The starting design is a helical minibinder of 65 residues, modelled against a polyketide cyclase from Dyella.

Target sequence: MLSVSEAAELNVPADVVWKTLGDFGAADRYLDVVERCELRHHGSSVERLLHLRGGGLVHERLVQDCPHDRALRYTIVDSPLPVADYVSTLRVDALDGERCRVSWSATFDPDGAAEEQARDAVAAIYRMGFDGLRRLHAT

Starting binder: MIDEIIRSFARKIGVPPEEFVKFFRRKFKTLEEIAAAYRFLSVIFGVPGEEFIRAVEEEIERRRR

Predicted structure:
């Protein structure tokens, strides 16, 4: 079992960032590889389909939604990433009234790649997300 | 031909080529799916994918004729 944990500080209030990150259907707003995010409800299950630029799909399921703590957990149902048994936690903590810390972590196994490359792929996505959040909130 | 394109990509990112080919073939069934996965993974790993993407796209067009 591998793990990745990334964090970034943003000069944006936590509630402002959480309005975006806590919306499971809004991933295209901060992940540049995602062309369109489609939210799906299947019974009590909440899922999202991330339609990738250039084609392809990432299918994810929300496992735990804790908006009071500004946290959520999700899994990958299917993706082109070289990982298996992926579980991720995304959380936003206030540093003060004007700044926050975004933490994005996961546990997974490698699938089709060596351990280093599987970690690098996940970390790269998280850093892409942090850069996207900075751009989105830099107005 | 497509397997060699996948092997070449694996070598660029430092992944065992035959393991990566098995992964691609298990996960993706059509040339279109393989091309889409390649485009996505080339961005994620930060490798130049233009030459390899062109080769896959040319093979797709060839098979549609």

All structures and binding changes described here are computed predictions, not laboratory measurements.

Binder helix 2 lies along target loops: F23 rests on target P82, D111 and G112, while R26 and K27 form salt bridges with target D111 and D78, respectively. Helix 3 offers a mostly nonpolar face, with F40 against target V33, L52, P80 and L81, and I44 and F45 against a target helix. Each mutant is built from and compared with the baseline, the best design so far.

## Mutant 1: I13A/K27W

Predicted binding after I13A/K27W is sharply reduced. In helix 1, I13 only grazes target Q117, but K27 pairs with target D78 and hydrogen-bonds to the target S79 backbone. Tryptophan cannot keep that charge pair, a plausible cost, although the mutant has no reliable pose to inspect.

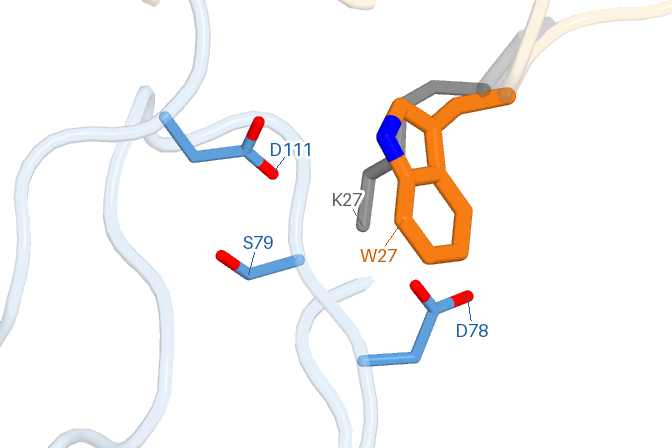
K27W overlaid on the baseline pose, with the old side chain gray, the new one orange, and target D78, S79 and D111 blue. These views use one predicted model apiece and draw its polar contacts as dashes; a bond that most other predictions lack is treated as absent in the text.

## Mutant 2: F28M/R63E

Modelled binding by the F28M/R63E variant falls far behind the baseline. Methionine at loop position 28 meets target P80 as phenylalanine does, and position 63, in helix 4, has no lasting target contact either way. Binder F23 even gains contacts with target P80 and L81, so the interface does not explain the loss.

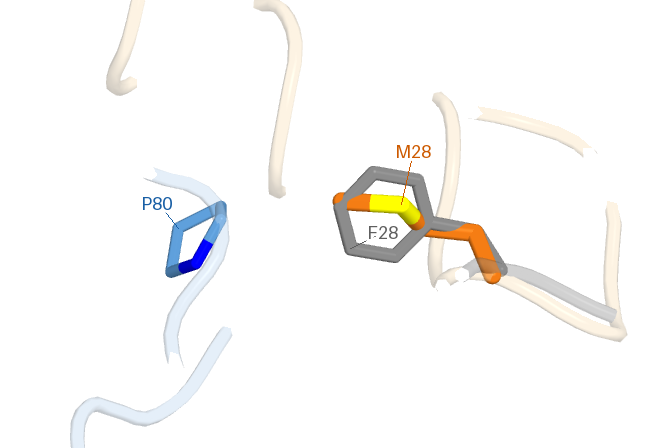
F28M beside target P80.

## Mutant 3: F20R/F23K

F20R/F23K in the binder is predicted to weaken binding greatly. The mutant cannot be placed with confidence. Two helix 2 rings become flexible cations: F20 only brushes target G112, whereas F23 covers target P82, D111 and G112. Lost packing, at the interface or within the binder, may be responsible.

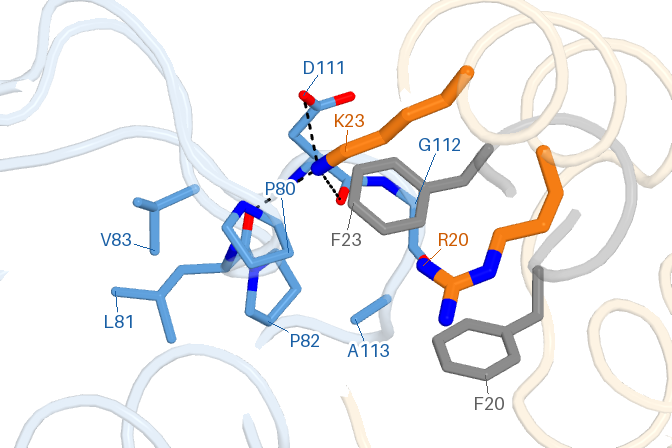
F20R/F23K with target P80 to V83 and D111 to A113.

## Mutant 4: F23L/I44E

The computed outcome of F23L/I44E is a much less stable complex. No dependable pose emerges. In the baseline, I44 sits on target A121 and I125, where burying a carboxylate would probably be costly. Leucine also removes the flat ring at 23, so either replacement could contribute.

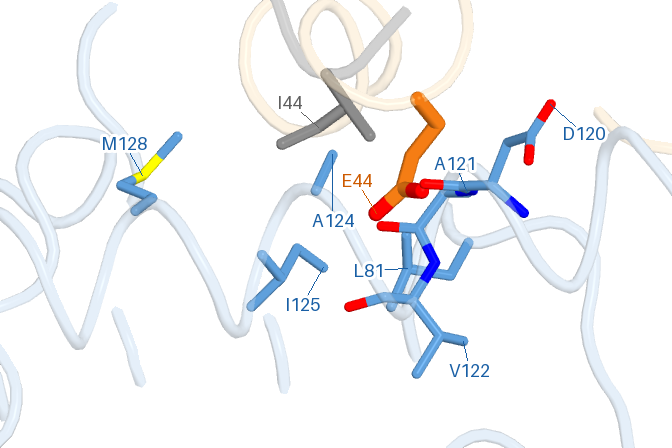
I44E overlaid on the baseline pose, near target L81, A121 and I125.

## Mutant 5: F23Y/A35E

Predicted binding after F23Y/A35E is about unchanged. Tyrosine keeps the ring's packing and adds hydrogen bonds to the backbone of target P80 and L81, while position 35, in helix 3, stays off the interface. Binder R39 loses its hydrogen bond to target G54. The new bonds may merely repay the cost of taking a hydroxyl out of water, and neither replacement is kept.

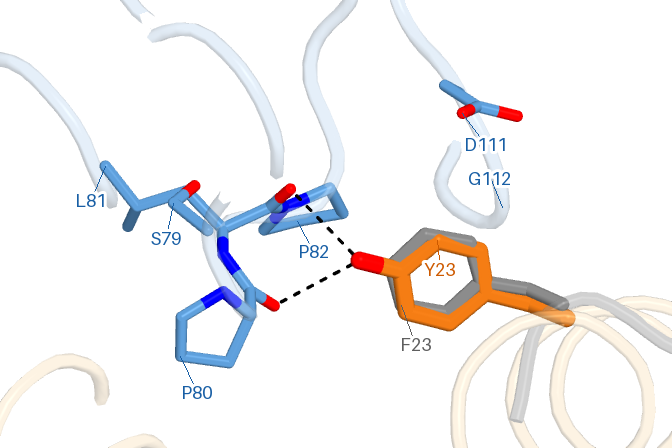
F23Y among target P80, L81, P82, D111 and G112.

## Mutant 6: E19L/F45Y

Modelled binding by the E19L/F45Y variant surpasses that of the baseline. In helix 2, E19 hardly reaches target G112, whereas leucine lies against both target G112 and A113. Y45 retains the ring's contacts with target Q117 and A121 and adds a hydrogen bond to the target Q117 backbone. Either the nonpolar packing or the added bond could help, and both replacements enter the baseline.

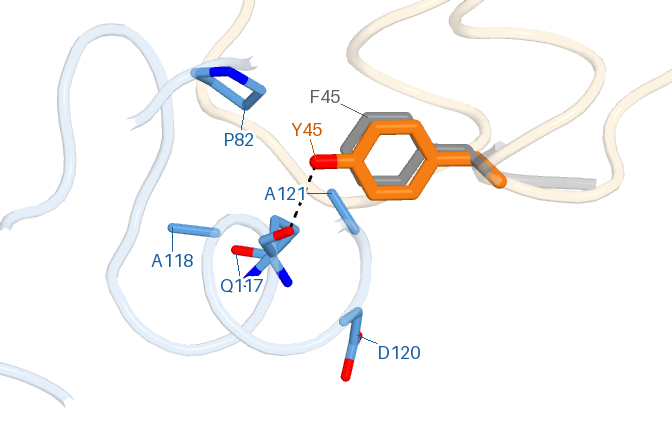
F45Y beside target Q117 and A121.

## Mutant 7: V15Q/Y45F

V15Q/Y45F is expected to weaken binding considerably. At loop position 15, glutamine keeps valine's contacts with target A113 and Q117 and bonds to the target A114 backbone. F45 gives up the hydrogen bond to target Q117. That loss, or a polar amide in a spot suited to valine, may outweigh the new bond.

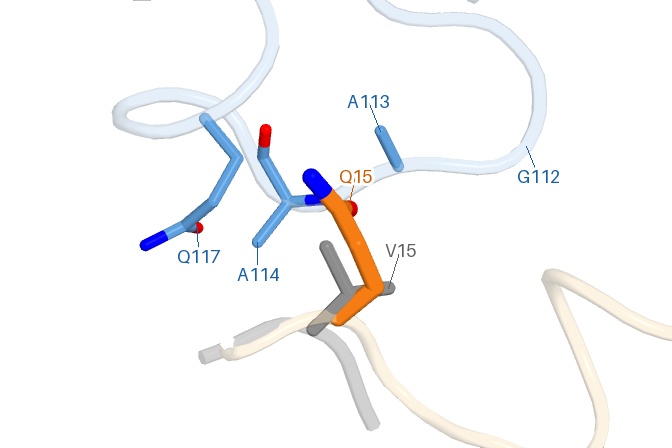
V15Q near target A113, A114 and Q117.

## Mutant 8: M1S/Y38I

The predicted outcome of M1S/Y38I is a much more stable complex. Neither the N-terminal residue nor position 38, in helix 3, touches the target consistently before or after, and binder R39 loses its hydrogen bond to the target G54 backbone. The contacts do not account for the gain, which might arise in the binder's own fold. Both replacements join E19L/F45Y in the baseline.

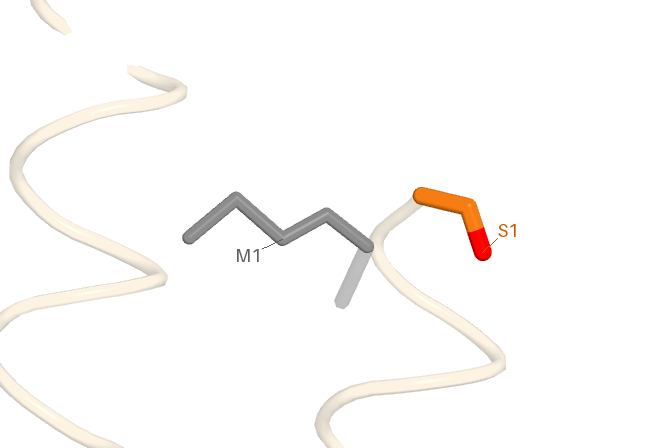
M1S, with no target residue near enough to show.

## Mutant 9: V15Y/A36N

Computed binding after V15Y/A36N is greatly reduced. Y15 extends its reach to target P82 and G112, and N36, in helix 3, touches target G56 as well as G55. Binder R39 regains its bond to target G54, but L19 loses target A113. Larger side chains may crowd these loops, despite making more contacts.

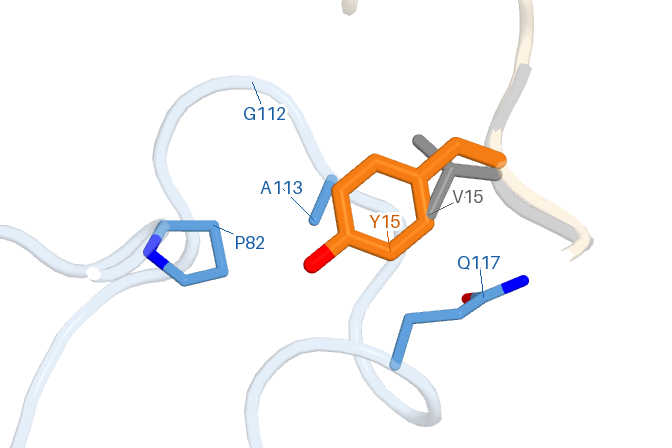
V15Y with target P82, G112, A113 and Q117.

## Mutant 10: G14Y/Y45I

Predicted binding by the G14Y/Y45I variant trails the baseline. Loop residue 14 goes from grazing target Q117 to hydrogen-bonding with it through the binder backbone. Isoleucine at 45, however, loses tyrosine's hold on target Q117 and A121, probably because the short, branched chain lacks the ring's reach.

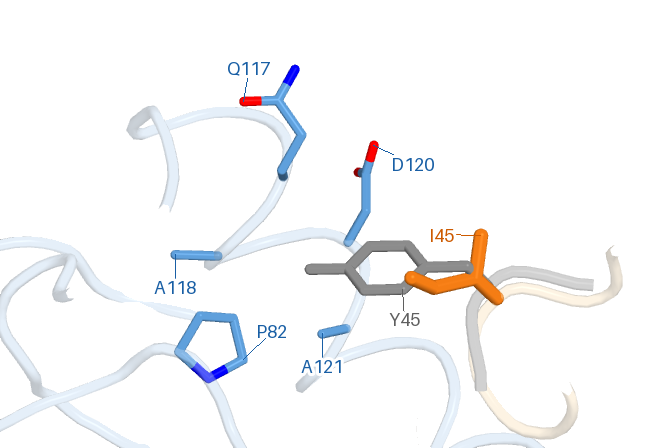
Y45I near target Q117, D120 and A121.

## Mutant 11: F23R/A36T

F23R/A36T in the binder strongly weakens modelled binding. R23 keeps the old packing partners, forms a salt bridge with target D111 and bonds to the backbone of target S79, P80, L81 and D111. T36 stays on target G55, while binder P16 and L41 gain contacts with target A114 and L81, respectively. These gains leave the loss unexplained, though stripping water from arginine may cost more than its bonds return.

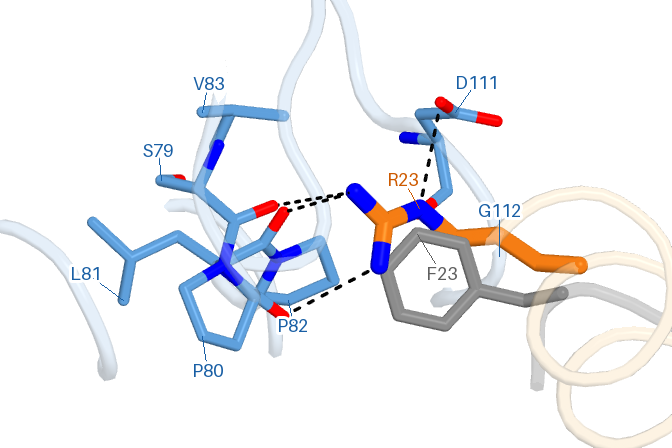
F23R among target S79, P80, L81, P82 and D111.

## Mutant 12: L19E/F28M

L19E/F28M leaves the predicted stability of the complex about the same, and the baseline stands. E19 retains target G112 but not A113. Residue 28 lets go of target P80, which binder F23 picks up. This tolerance hints that F45Y matters more than E19L in mutant 6, and R63E more than F28M in mutant 2, though none is tested alone.

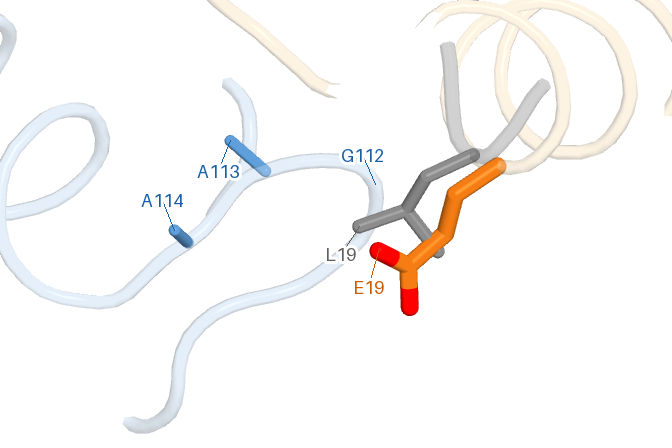
L19E beside target G112, A113 and A114.

## Mutant 13: K27Y/F40W

Expected binding after K27Y/F40W is far lower. The mutant finds no trustworthy placement. Tyrosine removes the charge that pairs with target D78, and tryptophan may be too bulky for the site that F40 fills among target V33, L52, P80 and L81. The two effects cannot be separated.

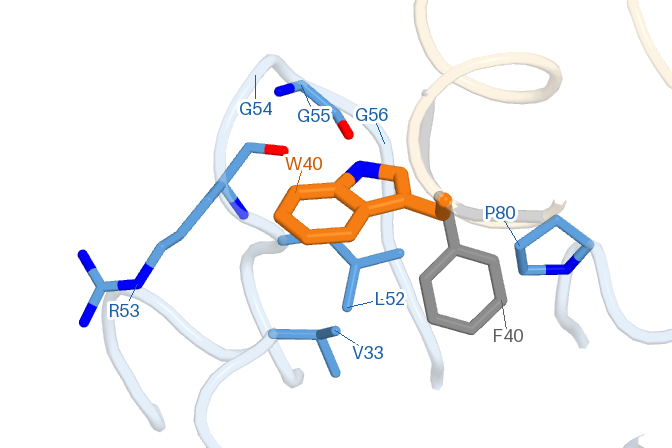
F40W overlaid on the baseline pose, near target V33, L52 and P80.

## Mutant 14: F23H/A36Q

Computed binding by the F23H/A36Q variant resembles that of the baseline, which is retained. Histidine still rests on target P82 and G112 and bonds to the backbone of target P80 and D111. Q36 stays on target G55, and binder P16 gains target A114. As with tyrosine, a flat ring at 23 seems acceptable even when it carries polar atoms.

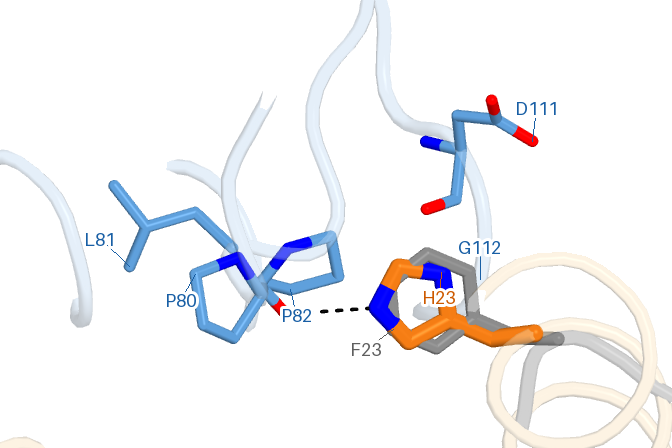
F23H with target P80, P82, D111 and G112.

## Mutant 15: G14K/F20Y

G14K/F20Y is predicted to weaken binding. Two marginal contacts become firmer: the K14 backbone bonds to target Q117, and Y20 settles on target G112. Neither explains the decline. Both mutants that replace G14 lose ground, so the binder loop may prefer glycine's backbone freedom.

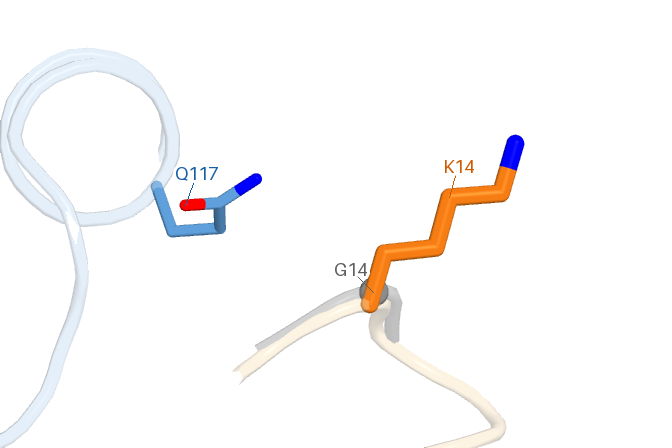
G14K beside target Q117.

## Mutant 16: R26P/K27Q

The modelled outcome of R26P/K27Q is a severely destabilized complex. Its pose is uncertain, but neither new residue carries the charge needed for the salt bridges to target D111 and D78. Proline also lacks a backbone amide hydrogen and may distort helix 2.

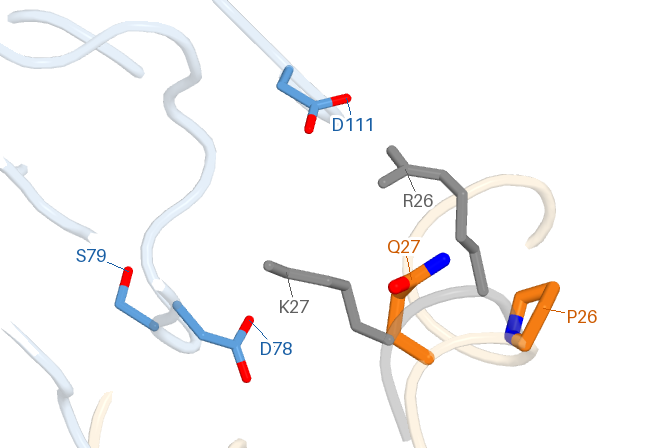
R26P/K27Q overlaid on the baseline pose, with target D78, S79 and D111.

## Mutant 17: L19S/I44V

Predicted binding after L19S/I44V is essentially unchanged, and the pair is not kept. Serine trades leucine's packing for a hydrogen bond to the target G112 backbone. The shorter V44 holds target A121 but loses target I125, which binder F40 now touches, perhaps in compensation.

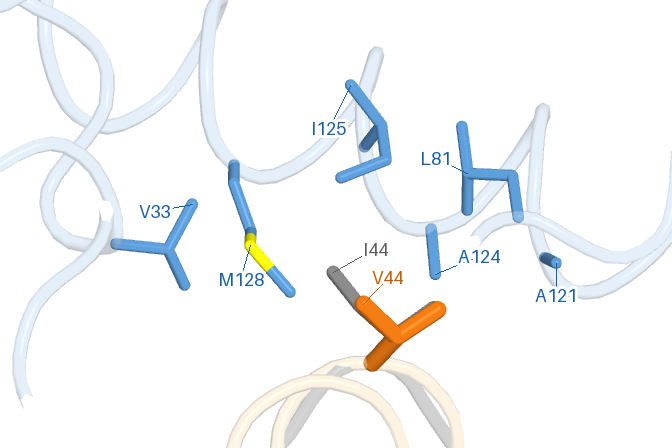
I44V near target V33, L81, A121 and I125.

## Mutant 18: V15K/Y45F

Modelled binding by the V15K/Y45F variant lags far behind the baseline. K15 keeps target Q117 but loses target A113, while F45 retains only target A121. As in mutant 7, a long polar residue at 15 accompanies loss of the hydroxyl at 45, and either may loosen this part of the interface.

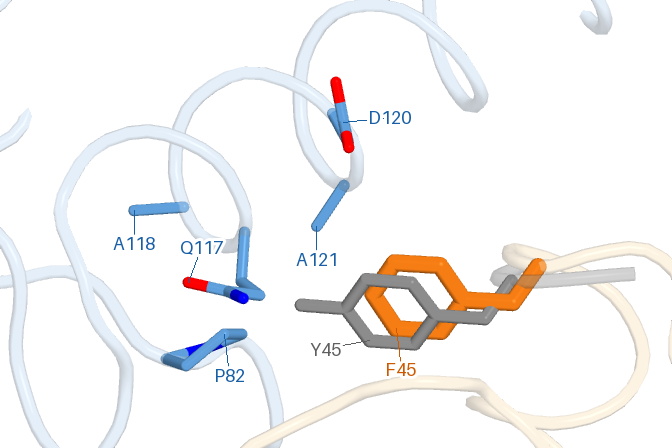
Y45F beside target Q117 and A121.

## Mutant 19: A36I/Y45E

A36I/Y45E in the binder is expected to weaken binding substantially. I36 adds target G56 to its contact with target G55, but E45 loses target Q117 and only skims target A121. Removing the ring is a likely cause, and repulsion from nearby target D120 or extra bulk at 36 may contribute.

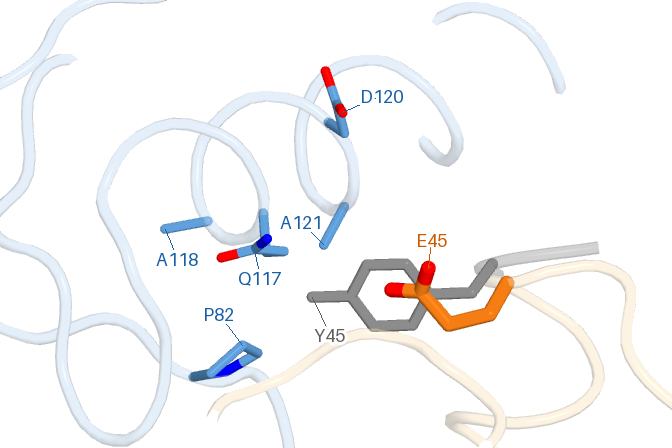
Y45E near target Q117, D120 and A121.

## What the predictions favor

The best design overall is mutant 8, which carries M1S/E19L/Y38I/F45Y. Its predicted binding is far better than that of the starting design, and its interface is modelled with confidence.

Final binder: SIDEIIRSFARKIGVPPELFVKFFRRKFKTLEEIAAAIRFLSVIYGVPGEEFIRAVEEEIERRRR

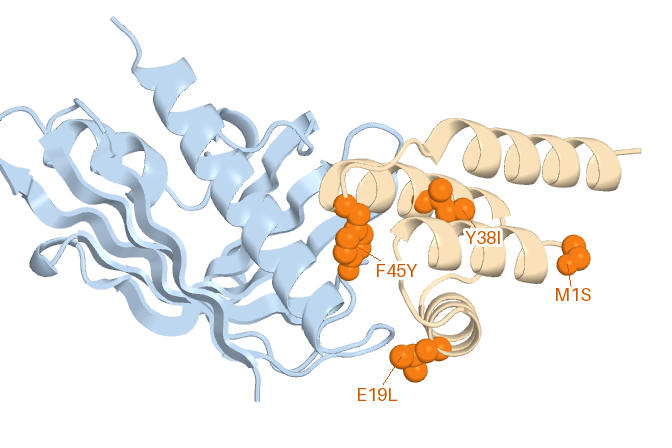
The final complex, with the target pale blue, the binder pale orange and the M1S/E19L/Y38I/F45Y side chains as orange spheres.

Because the replacements come in pairs, preferences at single positions are inferences. On binder helix 2, the predictions favor a flat ring at 23 against target P82, whether phenylalanine, tyrosine or histidine, and positive charges at 26 and 27 facing target D111 and D78. On helix 3, they favor phenylalanine at 40, isoleucine or valine at 44, and tyrosine at 45, which both covers the target helix and bonds to its backbone.

In the binder loop, G14 and the compact V15 appear worth keeping, while position 19 in helix 2 is permissive. S1 and I38 are favored as a pair despite lying off the interface. The predictions argue against lysine or arginine at 23, glutamate at 44 or 45, larger residues at 15, and loss of the salt bridges. Extra contacts alone are a poor reason to keep a replacement.